The binder covered a largely hydrophobic surface of a DUF4410 domain-containing protein from Betaproteobacteria, where several strands meet neighbouring helices and charged side chains line the rim. The binder, a 67-residue minibinder, lay against it mainly with its second and third helices. All structures and binding effects described here were predicted by computer and are not experimental findings.

Target: MFVAAAVFLTGCASVYVDTATKEVADADIKRPAIPLAATLVFDFQTNGAPNARATQLLKDQVTAQVQKTGIFEIAKGEAAGKAALLTITLNNVLITKDAAQQGFVTGLTFGLAGSAVTDGYICTVTYVPANGSSTVVATAKHAIHTTLGNASAPANAVKSASIEEGVRTMMRQIVANALRDLSTNPQLK

Starting binder: QSKIEELREMMRDFLESFKKNPGNPPNFQQVLLEIIILLKESDDEDKEEIRRIADEFFEEFAELMKQ

Each mutant was made from the best binder so far, called the reference, and compared with it. All mutations were in the binder.

## Mutant 1: positions 24 and 41

Asparagine 24 to aspartate with glutamate 41 to tyrosine was predicted to make no real difference. Loop residue Asn24 had only grazed target Thr96, while Glu41, in helix 2, had formed a salt bridge with target Arg53. Neither replacement held a steady contact, suggesting that this salt bridge was dispensable.

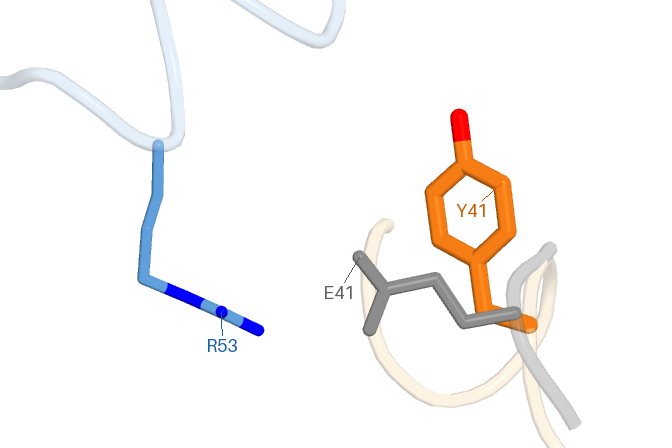
Glutamate 41 to tyrosine near target Arg53, with the old side chain gray, the new one orange and target residues blue. These views use one predicted model apiece and draw its polar contacts as dashes; only those that persist from model to model count as bonds in the text.

## Mutant 2: positions 40 and 62

Lysine 40 to tyrosine with alanine 62 to phenylalanine gave a far worse predicted binder. Lys40, in helix 2, had rested against target Leu57 and paired with target Glu164; the uncharged tyrosine kept only Leu57. In helix 3, Phe62 met target Leu148, as alanine had. Either the lost charge pair or the added bulk could have been responsible.

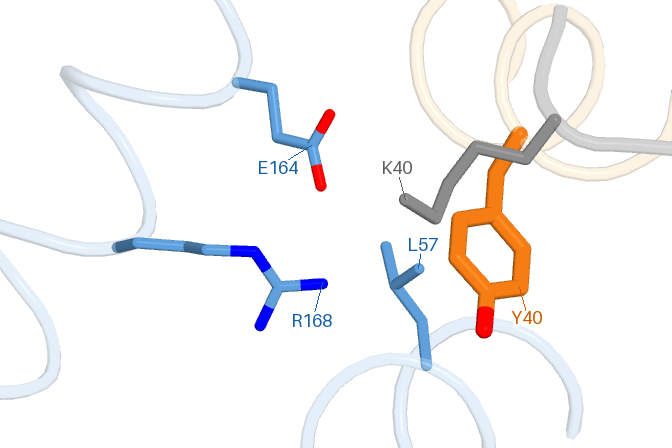
Lysine 40 to tyrosine, with target Leu57, Glu164 and Arg168.

## Mutant 3: positions 30 and 36

The binder with glutamine 30 to tyrosine and isoleucine 36 to tyrosine, both in helix 2, was computed to be much weaker than the reference. Tyr30 kept the contact with target Thr46 and added Asn51. Ile36 had nestled among target Leu57, Ile163 and Glu164; Tyr36 hydrogen-bonded to Glu164 but lost Ile163.

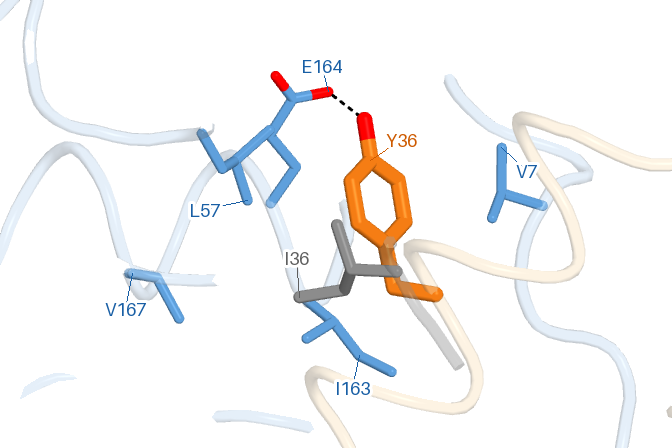
Isoleucine 36 to tyrosine, with target Leu57, Ile163, Glu164 and Val167.

## Mutant 4: position 36

Following isoleucine 36 to tyrosine alone, the target was expected to be bound far less well. This mutation was therefore enough to explain the previous result. Tyr36 again traded target Ile163 for a hydrogen bond to Glu164, and binder Gln29 and Ile37 lost their respective contacts with target Tyr121 and Leu57. The large, polar-tipped ring probably fitted poorly in a hydrophobic site suited to isoleucine.

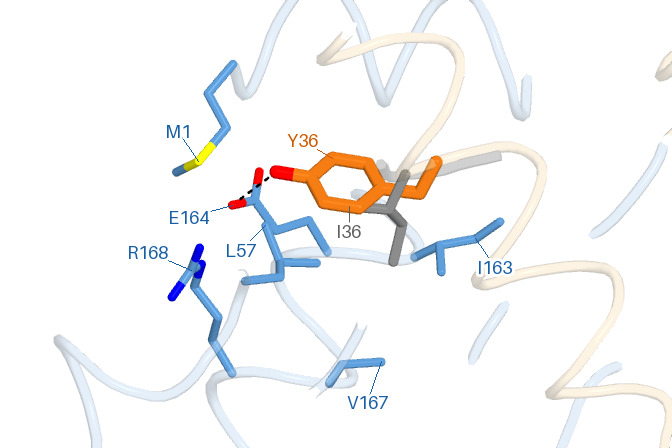
Isoleucine 36 to tyrosine, with target Leu57, Ile163, Glu164, Val167 and Arg168.

## Mutant 5: position 41

Glutamate 41 to phenylalanine was predicted to be worse. The salt bridge to target Arg53 disappeared, the ring found no steady partner, and binder Lys40 packed less against target Glu164. Mutant 1 had sustained the same losses without penalty, so the contacts did not explain the difference.

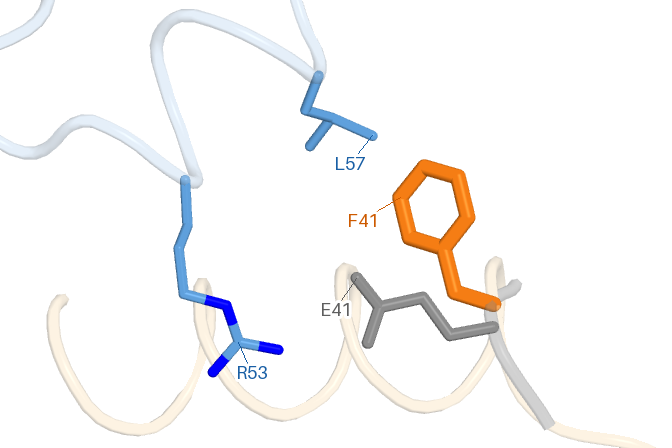
Glutamate 41 to phenylalanine, with target Arg53 and Leu57.

## Mutant 6: position 34

Glutamate 34 to valine left predicted binding about unchanged. Glu34, in helix 2, had also formed a salt bridge with target Arg53, whereas valine made no lasting contact. Charge pairs at a rim compete with water and often contribute little, and binder Glu41 remained available to the arginine.

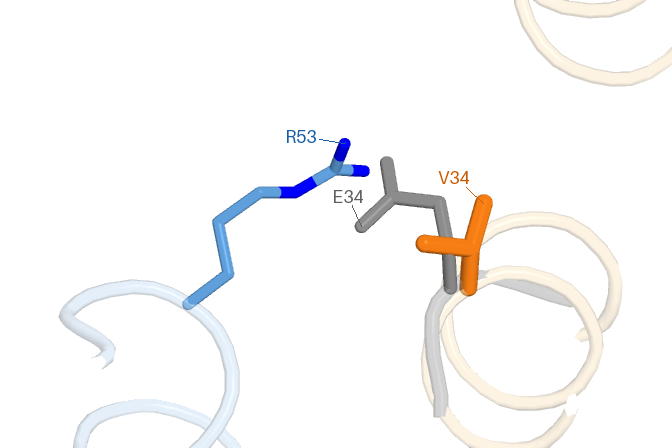
Glutamate 34 to valine, with target Arg53.

## Mutant 7: positions 28 and 58

The binder with phenylalanine 28 to aspartate and phenylalanine 58 to histidine was modelled as far weaker than the reference. Phe28, in helix 2, had covered target Val117 and Thr146, and Phe58, in helix 3, had covered target Ala13, Leu148 and Ile163. The mutant could not be placed reliably on the target. Polar groups probably suited these hydrophobic patches badly, though their separate effects were unknown.

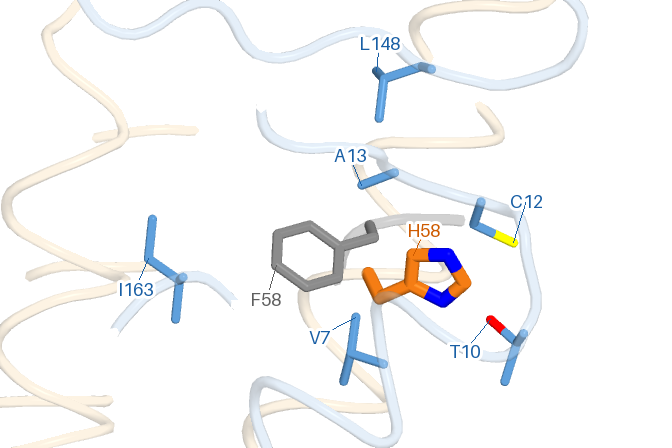
Phenylalanine 58 to histidine, with target Ala13, Leu148 and Ile163.

## Mutant 8: positions 27 and 34

Following asparagine 27 to aspartate and glutamate 34 to arginine, the target was expected to be bound less well. Asp27, in the loop before helix 2, still touched target Thr46 but lost asparagine's hydrogen bond to target Asn92. Arg34 put a positive charge beside target Arg53, replacing attraction with likely repulsion. Either change could have carried the cost.

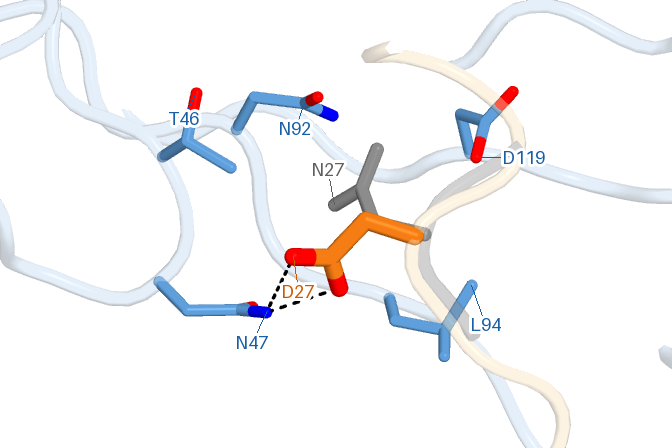
Asparagine 27 to aspartate, with target Thr46, Asn47, Asn92 and Asp119.

## Mutant 9: position 65

Methionine 65 to arginine was predicted to be better. Near the end of helix 3, methionine had lain against target Ser115, Val117 and Leu148. Arginine kept Val117 and hydrogen-bonded to the backbone of target Gly114 and Ala116. A long chain with a positive tip plausibly suited this boundary between hydrophobic surface and exposed backbone. This mutant became the reference.

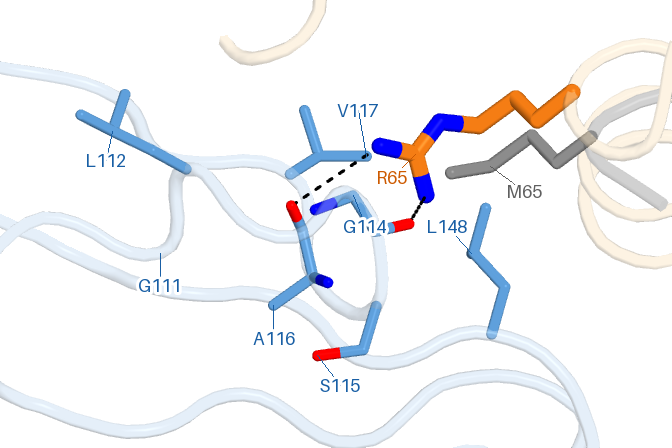
Methionine 65 to arginine, with target Gly114, Ser115, Ala116, Val117 and Leu148.

## Mutant 10: positions 28 and 38

Phenylalanine 28 to leucine with leucine 38 to threonine gave a better predicted binder. Leu28 preserved the contacts with target Val117 and Thr146, while Thr38, in helix 2, gave up a marginal one with target Arg53. Binder Asn27 gained hydrogen bonds to target Asn47 and the Asn92 backbone, although binder Arg65 lost its bond to target Ala116. The smaller leucine may have let the loop settle, but neither mutation was tested alone. Both entered the reference.

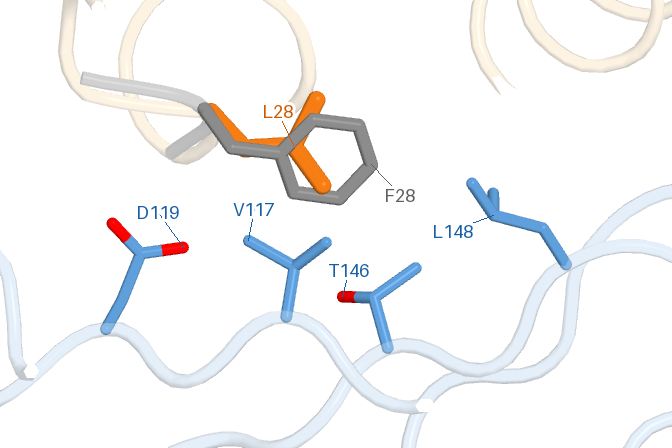
Phenylalanine 28 to leucine, with target Val117, Asp119, Thr146 and Leu148.

## Mutant 11: positions 27 and 35

The binder with asparagine 27 to aspartate and isoleucine 35 to leucine was computed to be weaker than the reference. Asp27 lost the hydrogen bonds to target Asn47 and Asn92, touching Leu94 instead and lying near the like-charged Asp119. Unlike asparagine, aspartate has no side-chain amide to donate hydrogen bonds. Leu35, in helix 2, also largely withdrew from target Ile163, so both mutations may have contributed.

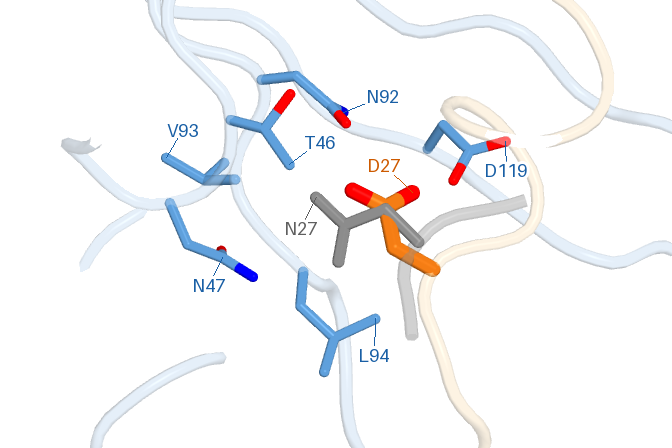
Asparagine 27 to aspartate, with target Asn47, Asn92, Leu94 and Asp119.

## Mutant 12: positions 27 and 54

Following asparagine 27 to serine and alanine 54 to leucine, the target was expected to be bound far less well. The shorter serine hydrogen-bonded to target Asn92 and Asp119 but lost Thr46, Asn47 and the Asn92 backbone. Position 54, in helix 3, had no steady target contact before or after. Leucine there might have disturbed the binder's own packing, since binder Ile35 and Ile36 also lost contacts.

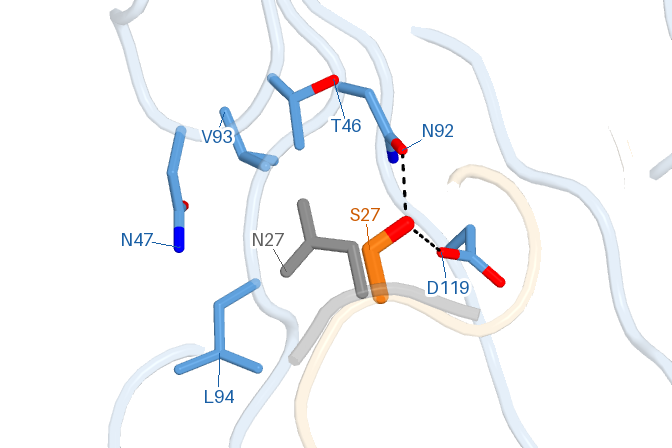
Asparagine 27 to serine, with target Thr46, Asn47, Asn92 and Asp119.

## Mutant 13: positions 29 and 51

Glutamine 29 to methionine with arginine 51 to lysine was predicted to make little difference. Met29, in helix 2, lost glutamine's hydrogen bond to target Tyr121 but reached target Ile144 and Val167, and its backbone stayed bonded to target Asp119. Lys51, in helix 3, gave up a contact with target Ala6. The extra hydrophobic contacts brought no evident net gain.

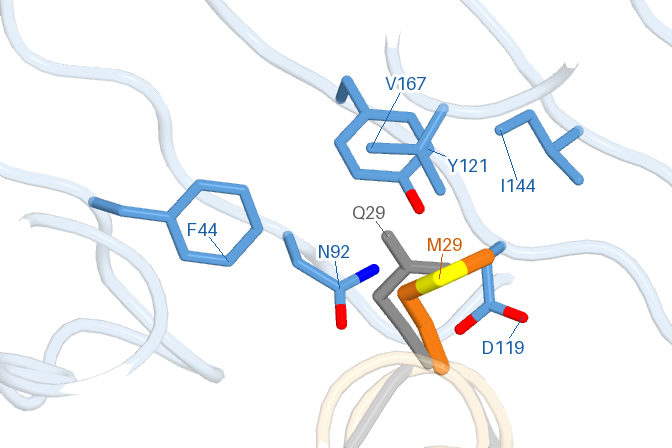
Glutamine 29 to methionine, with target Asp119, Tyr121, Ile144 and Val167.

## Mutant 14: positions 59 and 65

Glutamate 59 to alanine with arginine 65 to lysine left predicted binding about unchanged. In helix 3, Glu59 had held no steady contact, and alanine only brushed target Cys12. Lys65 lay against target Val117 and Leu148 without the bond that arginine had by then formed to the target Ser115 backbone. A long, positive side chain thus seemed to matter more than any particular hydrogen bond.

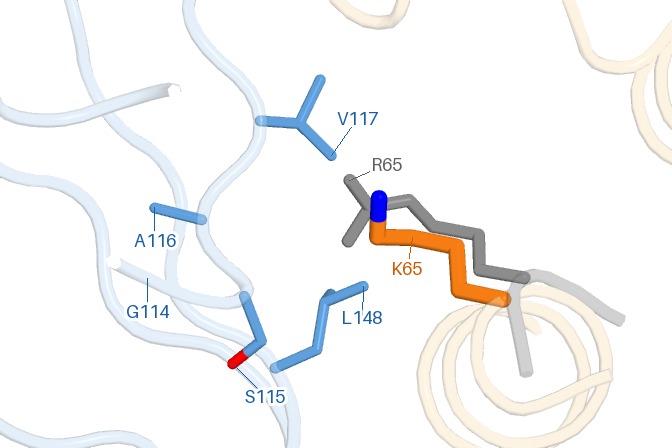
Arginine 65 to lysine, with target Ser115, Val117 and Leu148.

## Mutant 15: positions 17 and 29

The binder with serine 17 to alanine and glutamine 29 to glycine was modelled as stronger than the reference. Position 17, in helix 1, had no steady target contact either way. Gly29 shed the side-chain contacts with target Asn92, Asp119 and Tyr121, keeping only its backbone hydrogen bond to Asp119. The contacts did not explain the gain; alanine may have stabilized its helix, or glycine may have eased crowding. Both were carried forward.

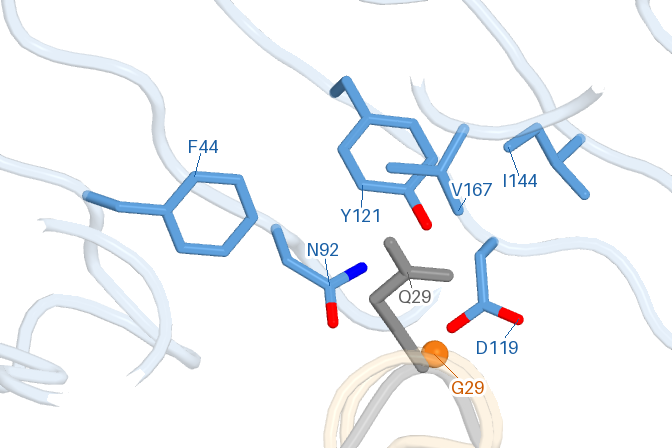
Glutamine 29 to glycine, with target Asn92, Asp119 and Tyr121.

## Mutant 16: positions 58 and 59

Following phenylalanine 58 to glycine and glutamate 59 to leucine, the target was expected to be bound far less well. Glycine removed the ring that had covered target Ala13, Leu148 and Ile163. Glu59 had come to rest against target Thr10 and Gly11, whereas leucine only skimmed Gly11. Since position 59 had tolerated alanine, the missing ring was the likelier cause.

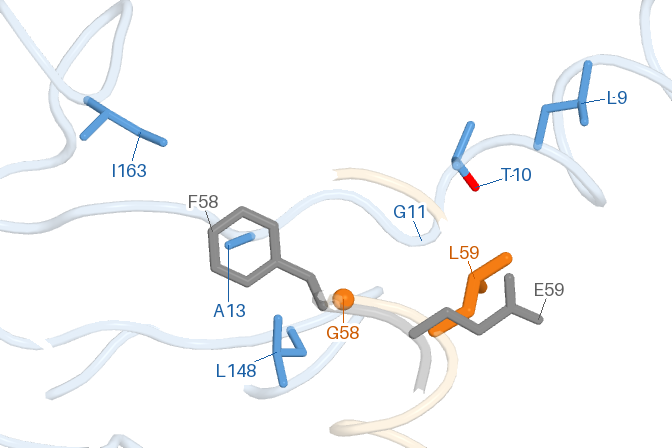
Phenylalanine 58 to glycine and glutamate 59 to leucine, with target Thr10, Gly11, Ala13, Leu148 and Ile163.

## Mutant 17: positions 30 and 41

Glutamine 30 to methionine with glutamate 41 to methionine was predicted to make no real difference. Met30 loosened the contact with target Thr46, and Met41 replaced the salt bridge to target Arg53 with a glancing touch. Both original interactions appeared to be of minor value.

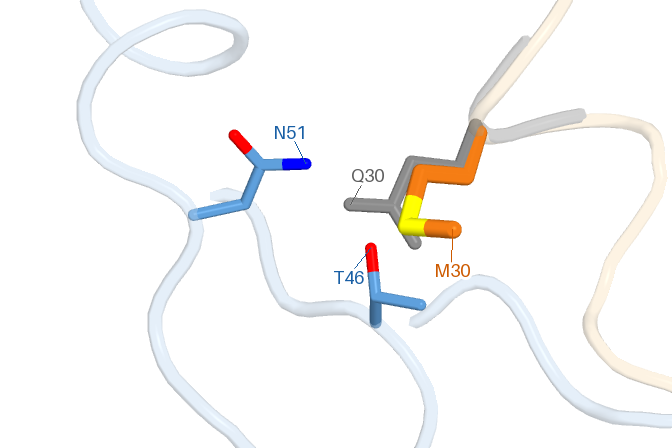
Glutamine 30 to methionine, with target Thr46 and Asn51.

## Mutant 18: positions 29 and 32

Glycine 29 to lysine with leucine 32 to threonine gave a far worse predicted binder, for which no dependable binding arrangement emerged. Gly29 had bonded through its backbone to target Asp119, and Leu32, in helix 2, had leaned against target Ile163. Position 29 had accepted long neutral side chains, so a buried charge was more suspect than size alone. The smaller, more polar threonine could equally have weakened the hydrophobic centre.

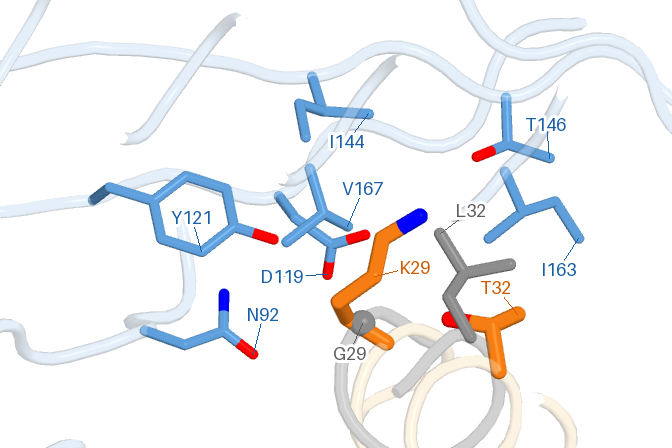
Glycine 29 to lysine and leucine 32 to threonine, with target Asp119, Tyr121, Ile144, Ile163 and Val167.

## What the predictions favored

Mutant 15 was the best design, with a confidently modelled interface and far better predicted binding than the start. It carried serine 17 to alanine, phenylalanine 28 to leucine, glutamine 29 to glycine, leucine 38 to threonine and methionine 65 to arginine.

Final binder: QSKIEELREMMRDFLEAFKKNPGNPPNLGQVLLEIIITLKESDDEDKEEIRRIADEFFEEFAELRKQ

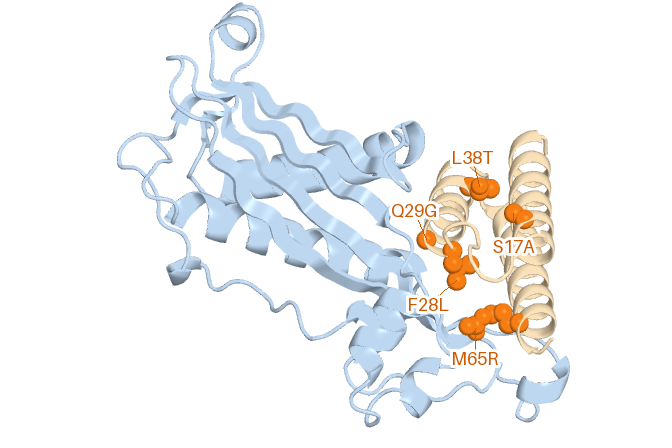
The final complex, with the target pale blue, the binder pale orange and side chains that differ from the start as orange spheres.

The predictions favored a well-fitted hydrophobic centre. Binder Leu32, Leu33, Ile35, Ile36 and Ile37 together covered target Phe44, Leu57, Ile163 and Val167, while binder Leu28 covered target Val117 and Thr146, and binder Phe58 spanned target Ala13, Leu148 and Ile163. Around this centre they favored asparagine at 27 for hydrogen bonding, glycine or a neutral side chain at 29 with its backbone bonded to target Asp119, lysine at 40 opposite target Glu164, and arginine or lysine at 65. Either salt bridge to target Arg53 could be spared.

Tyrosine at 36 and phenylalanine at 41 were each unfavorable alone. On the less certain evidence of paired mutations, the predictions also argued against polar residues at 28, 32 or 58, removal of the ring at 58, replacement of Asn27 or Lys40, and positive charge at 29 or 34.